The surface this nanobody covers on its target, a GIY-YIG domain-containing protein, runs from a stretch of beta strands across the C-terminal helix to the tail beyond it. CDR2 and several framework residues lie along that helix, while CDR3 reaches over the strands to a second helix.

Target sequence: MYFVYLLGCKDGSIYTGITNDLKQRLNRHKKGKGGNYTRAKGAEKILYTEQHANRSSALKREAEIKRLTRQKKLDLIQSSA

Starting nanobody: QVQLQESGGGLVQAGGSLRLSCAASGSISDILVMGWYRQAPGKEREQVAGIINRLGTSYADSVKGRFTISRDNDTVYLQMNSLKPEDTAVYYCAARTFYDISTGSRRTYWGQGTQVTVSS

Computed backbone of the complex, before any changes:
């Protein structure tokens, strides 16, 4: 089971990532161990998640979401109600 | 718990305007999205507009340029201009929390709904 997620950062930027363990991954982001982007921006909260059966499916979806404009990411967050 | 109270619905002629209000109360500190959804008879509920925390706003394509969402403290407004018969629906205010990773859950709170009817 993999998750594709959107992470809100302190400066208002939105990070896209994948993980098989959301709790562990968020903890790493908050401790500055989630990569250069979120260490520089300051990880805060999960804004959106999707479940995927395997890593390959999650990677394809992550790439699709990374290509979205900020507005389309906000649309995605809103539409998931 | 979050309580939502909508107001401002009614009957209006095509081309007219209405302003919906949604007052939120209760435990509102964890709200990520506040916004409006609508459901016409026989159709699925669809998004209309939302304010996503301090990150921005979102609009359905069908209402862009005609509807404007805004916020004043714990009250969210939807200004609906150039109304069309196809905008006829029950409009629901909704508040959705951040994803809480420790519980693995997210909550959506809904208002009672307010009827908007646009006659030709």
């Amino acid at each position: 089971m993999y998750f594709v997620y959107l992470l809100g950062c302190k400066d208002g930027s939105i990070y896209t990532g994948i993980t098989n363990d959301l709790k562990q991954r968020l903890n790493r982001h908050k401790k500055g161990k989630g990569g250069n982007y979120t260490r520089a921006k300051g990880a805060e909260k999960i804004l959106y998640t999707e479940q995927h059966a395997n890593r390959s499916s999650a990677l394809k979806r992550e790439a699709e979401i990374k290509r979205l404009t900020r507005q389309k990411k906000l649309d995605l967050i809103q539409s998931s109600a | 718990q979050v309580q939502l109270q909508e107001s401002g619905g009614g009957l209006v002629q095509a081309g007219g305007s209405l302003r919906l209000s949604c007052a939120a109360s209760g435990s509102i500190s964890d709200i990520l999205v506040m916004g409006w959804y609508r459901q016409a008879p026989g159709k699925e509920r669809e998004q209309v507009a939302g304010i996503i925390n301090r990150l921005g706003t979102s609009y359905a394509d069908s209402v862009k340029g005609r509807f404007t969402i805004s916020r004043d403290n714990d009250t969210v407004y939807l200004q609906m201009n150039s109304l069309k018969p196809e905008d006829t629906a029950v409009y629901y205010c909704a508040a959705r929390t951040f994803y809480d990773i420790s519980t693995g859950s997210r909550r959506t709170y809904w208002g009672q709904g307010t009827q908007v009817t646009v006659s030709s």

All structures here are computed, so every effect on binding is a prediction rather than a measurement. Residues are numbered sequentially along each chain, not by an antibody scheme. Each step makes two replacements in the parent, the best binder so far.

Q: What do D30Q in CDR1 and G56W in CDR2 do?

A: They are predicted to weaken binding and are dropped. Position 30 loses its faint touch on target K45. The tryptophan lies against target G12, L47, R70 and L74, but binder L55 loses G12 and L47, and binder R54 loses its salt bridge to target E44. The large ring may simply displace its neighbors.

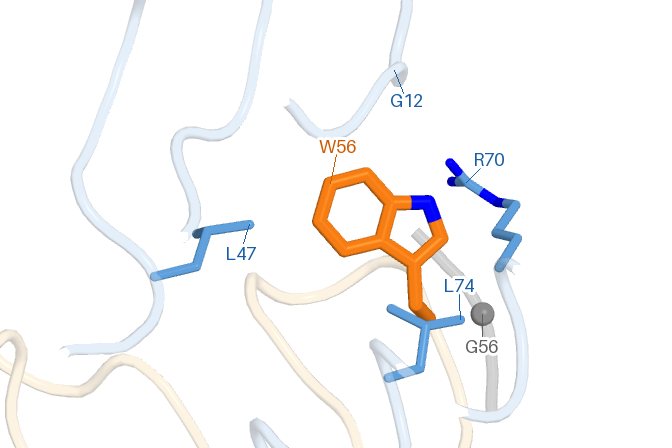
G56W beside target G12, L47, R70 and L74, with the old side chain gray, the new one orange and target residues blue. Here and below, any dashes link polar atoms that lie close in one sampled model; the text counts only contacts that most of the models share.

Q: How about R54N in CDR2 with F98Y in CDR3?

A: Predicted affinity is about level, so the parent stays. Asparagine gives up the arginine's salt bridge to target E44 and hydrogen bond to the K10 backbone. Tyrosine rests on target K45 and L47 just as phenylalanine does. The lost bonds may matter little, unless the tyrosine offsets them.

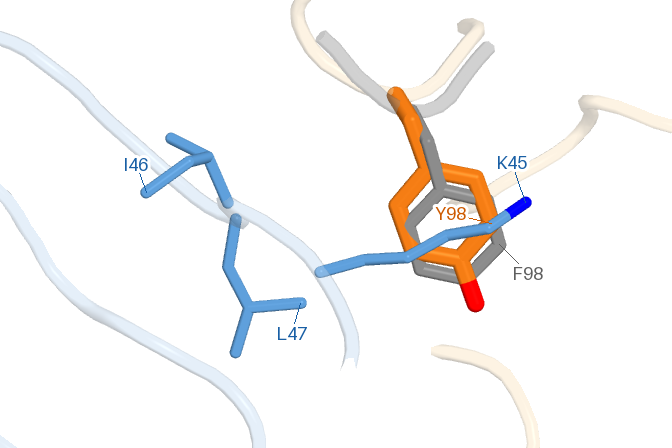
F98Y with target K45, I46 and L47.

Q: What follows from T57A in CDR2 and R106P in CDR3?

A: The pair comes out behind in the prediction. Alanine keeps the backbone hydrogen bond to target Q71, but proline cannot replace the arginine's bond to target S80. Framework residues Y37 and Q47 also lose their bonds to the target backbone at Q78 and S79, suggesting a looser hold on the tail.

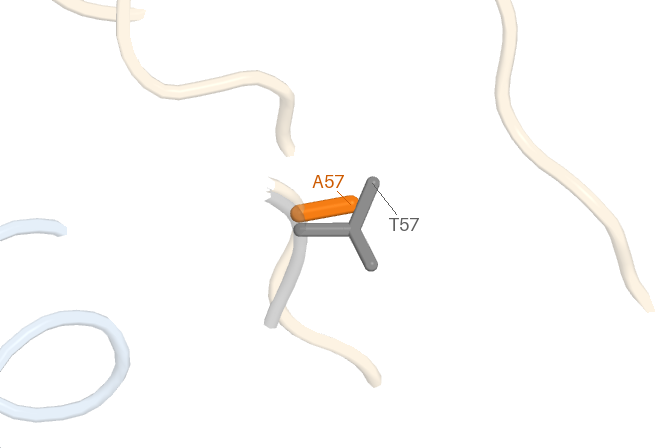
T57A, with no target residue near enough to draw.

Q: And if R54N is paired with T57P?

A: The modelled interface deteriorates. Position 54 again lets go of target K10 and E44, and although proline keeps the bond to target Q71, the same two framework bonds disappear. Some new packing elsewhere does not compensate, and the starting design remains the parent.

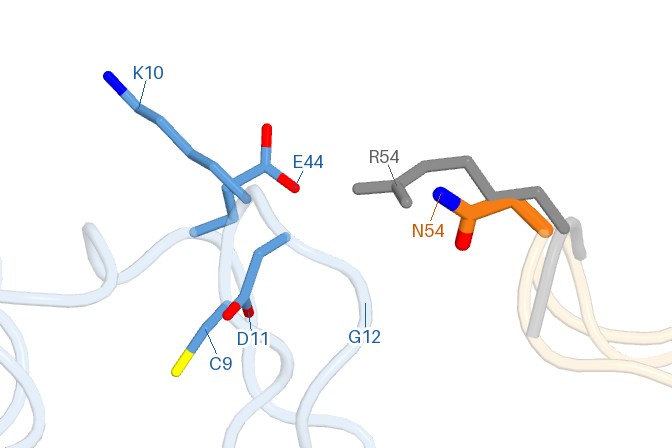
R54N near target C9, K10, D11, G12 and E44.

Q: What happens with L55Y in CDR2 alongside F98Y?

A: Predicted affinity rises, and both replacements are carried forward. Y55 keeps the leucine's contacts with target G12, L47 and R70, and adds packing on G8 and a hydrogen bond to E44. A ring tipped with a hydroxyl seems to suit this partly polar patch. Position 98 keeps the same partners, so Y55 is the likelier contributor, though it is not tested alone.

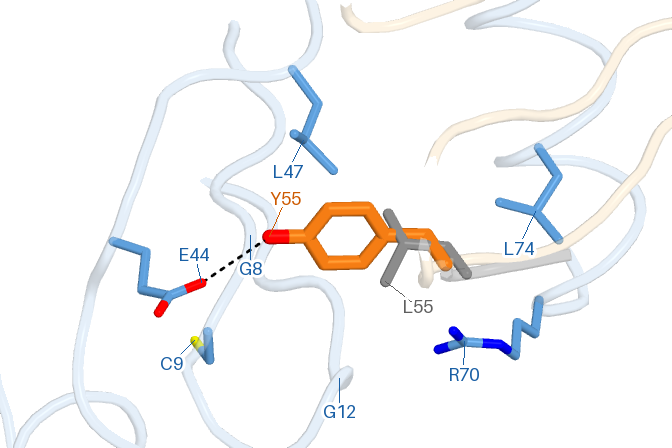
L55Y among target G8, C9, G12, E44, L47, R70 and L74.

Q: Where do G56S and the reversal Y98F lead?

A: To a design far less likely to bind, by the model, and it is discarded. No reliable bound arrangement emerges, so there are no contacts to compare. Since F98 is tolerated in the starting design, suspicion falls on position 56, where glycine grazes target L74 and may allow a close fit or an unusual backbone shape.

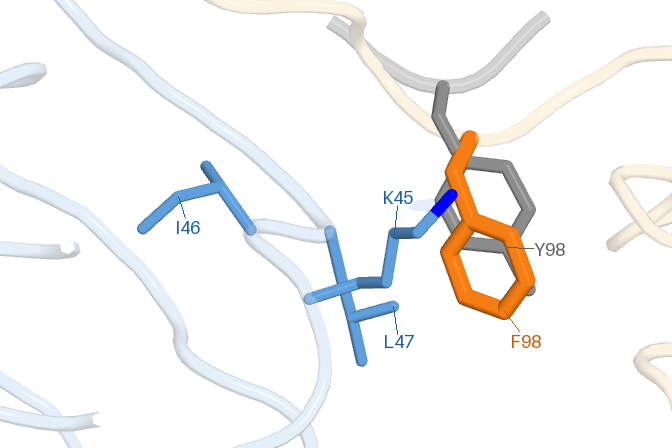
Y98F beside target K45, I46 and L47.

Q: What do R96F and I101V, both in CDR3, bring?

A: They are predicted to strengthen binding and make a new parent. Position 96 trades hydrogen bonds to the target backbone at Q78 and S80 for nonpolar contact with I77 and A81. The smaller valine still covers target L22, K23 and L26. Binder Y99 gains a backbone-to-backbone bond with target I46, and binder Y37 a bond to target Q78. CDR3 may be seated better, through either replacement.

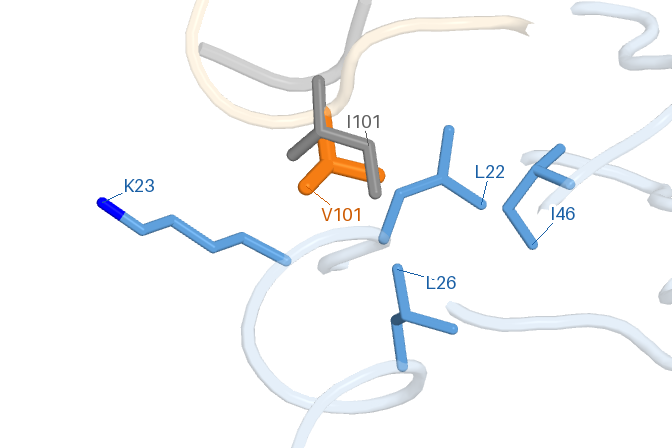
I101V against target L22, K23, L26 and I46.

Q: How does the design fare with L32F in CDR1 and G50H in CDR2?

A: Predicted affinity falls sharply, so neither stays. Phenylalanine reaches target I77 as well as L47, and histidine bonds to target Q78, which glycine only brushes. However, Q78 loses its bond to the backbone of binder A49 and its packing with binder S58, while binder I52 leaves target I77. The added bulk probably crowds the helix.

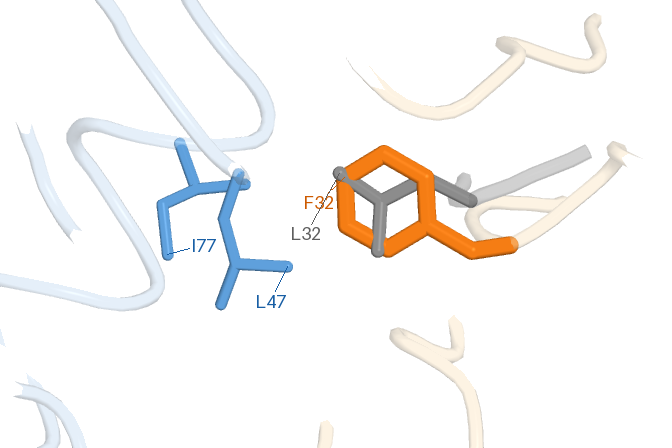
L32F with target L47 and I77.

Q: What is the effect of D30N together with T108Q in CDR3?

A: This design comes out ahead in the prediction and becomes the parent. Glutamine, longer than threonine, reaches the backbone of target S80 from a position that had no stable contact. N30 sheds a negative charge but still only skims target K45. Binder L32 gains target I77, and binder V33 and S58 gain contacts with target Q78, although Y37 loses a bond there. The credit cannot be divided between the replacements.

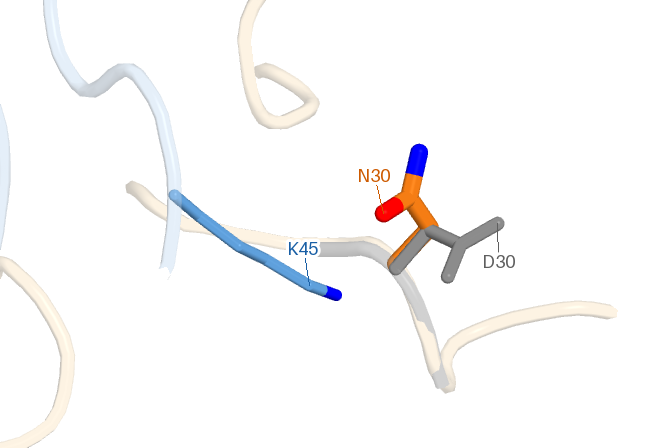
D30N near target K45.

Q: What if Y55L and F96R restore two starting residues?

A: The modelled interface deteriorates badly, and the parent stands. Leucine lacks the tyrosine's contacts with target G8 and I14. Arginine bonds to the target backbone at I77, Q78 and S80, yet binder L32, V33 and Y37 each lose a contact with I77 or Q78. Extra hydrogen bonds appear to be a poor exchange for the two aromatic rings.

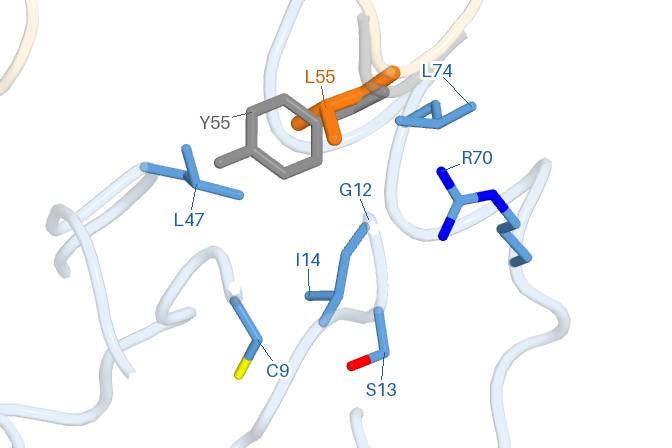
Y55L among target C9, G12, S13, I14, L47, R70 and L74.

Q: How do T57I and, in CDR3, S102D compare with the parent?

A: The prediction hardly moves, and neither is kept. Position 57 bonds to target Q71 through its backbone, which isoleucine does equally well. Aspartate turns a glancing contact with target K23 into a salt bridge, perhaps worth little because water competes for both charges.

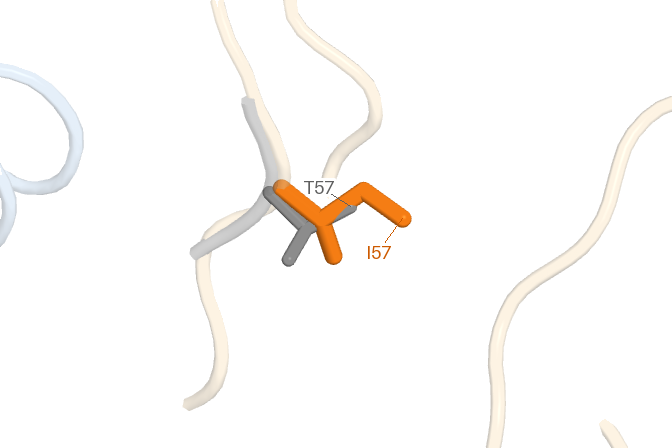
T57I, with no target residue within drawing range.

Q: What comes of two glutamines, L32Q and F96Q?

A: Binding is predicted to weaken greatly. Q32 bonds to the backbone of target L47 but loses I77, and Q96 touches target A81 instead of S80. Binder V33, Y37 and S58 all lose contacts with target Q78. One or both positions seem to need a nonpolar side chain, and the parent keeps its own.

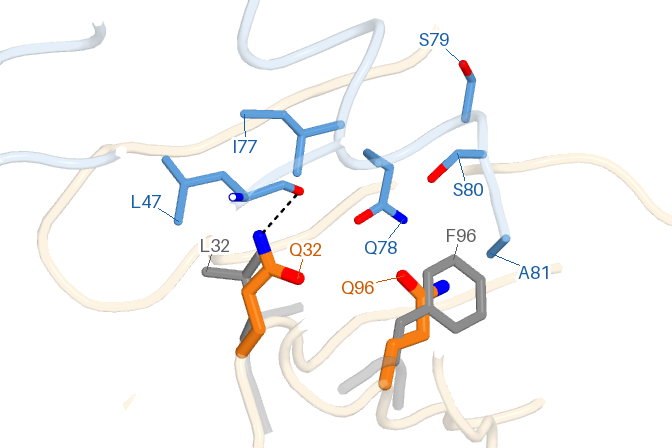
L32Q and F96Q with target L47, I77, Q78, S79, S80 and A81.

Q: And F96P with Y99F in CDR3?

A: The pair falls far behind in the prediction and is dropped. The model cannot place this binder with confidence, so contacts offer no explanation. In the parent, F96 rests on target S80 and Y99 lies along target I46 to T49. Proline could distort the base of the loop, but the missing hydroxyl might also matter.

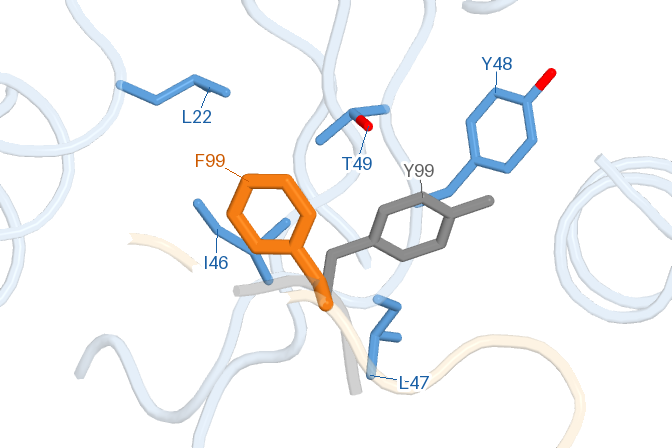
Y99F beside target L22, I46, L47, Y48 and T49.

Q: What does V33R in CDR1 do alongside R106I?

A: Predicted affinity falls, leaving the parent in place. R33 bonds to the target backbone at I77, Q78 and S80, while isoleucine forfeits the bonds from position 106 to target I77 and S79. Binder L32 and Y37 also lose packing on the helix. The new arginine apparently cannot stand in for the old one.

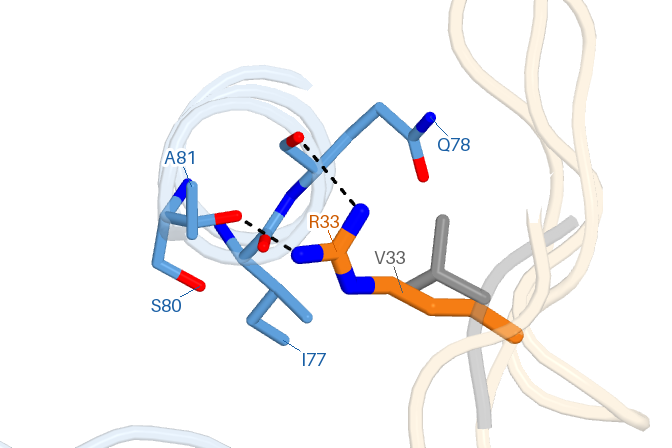
V33R with target I77, Q78, S80 and A81.

Q: What if R106I comes with V101I instead?

A: By the model, this design is less likely to bind, and it is set aside. I101 covers the same target residues as valine, while I106 merely grazes target S80, and binder Y99 loses target L47 and Y48. Every step that removes R106 comes out behind, which suggests its hydrogen bonds matter, though it is never replaced alone.

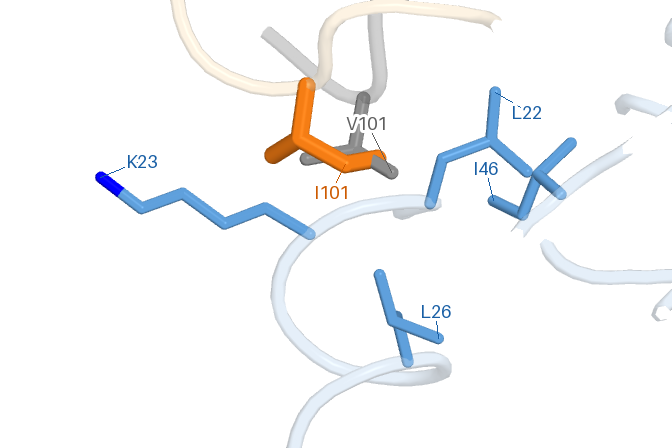
V101I against target L22, K23, L26 and I46.

Q: How does G50D work out with Y55L?

A: The pair is predicted to weaken binding and is not kept. Leucine again gives up target G8 and I14. Aspartate presses on target Q78, and the bond from binder A49 to Q78 disappears, as it does with histidine at 50. Glycine may be useful here for the room it leaves.

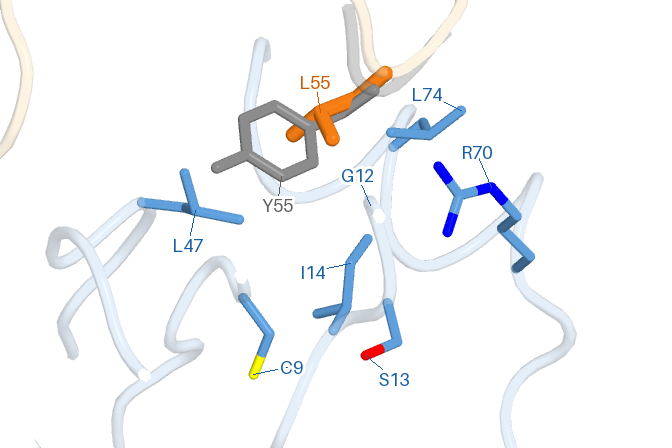
Y55L with target C9, G12, S13, I14, L47, R70 and L74.

The best design overall carries D30N, L55Y, R96F, F98Y, I101V and T108Q. It comes out far ahead of the start in the prediction, with a confidently modelled interface.

Final nanobody: QVQLQESGGGLVQAGGSLRLSCAASGSISNILVMGWYRQAPGKEREQVAGIINRYGTSYADSVKGRFTISRDNDTVYLQMNSLKPEDTAVYYCAAFTYYDVSTGSRRQYWGQGTQVTVSS

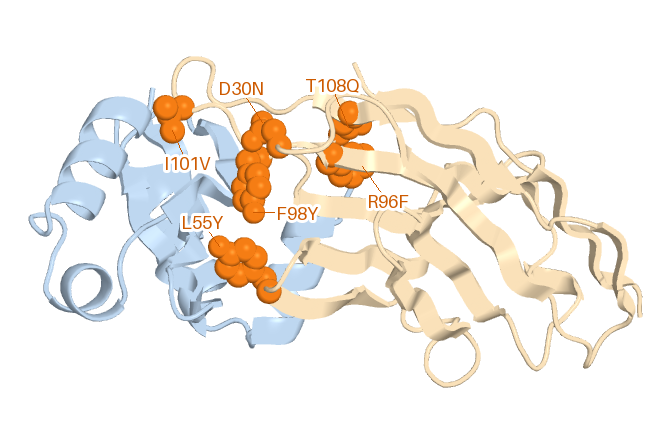
The whole final complex, with the target pale blue, the binder pale orange and side chains that differ from the start as orange spheres.

For this target, the predictions favor aromatic and nonpolar side chains over the strands, with binder L32, Y55, Y98 and Y99 gathered around target L47. Binder I52 and V101 supply aliphatic packing on the two helices. At the target's tail, the favored combination is an aromatic ring at binder position 96 and long hydrogen-bond donors at 106 and 108, while binder V33, Y37, Q47, A49 and S58 surround target Q78.

Because replacements come in pairs, preferences at single positions remain inferences. They point toward keeping the binder's glycines at 50 and 56, leucine at 32 and arginine at 106, and avoiding proline at 57, 96 and 106. Above all, the predictions discourage adding a contact that costs the binder its existing hold on target I77 and Q78.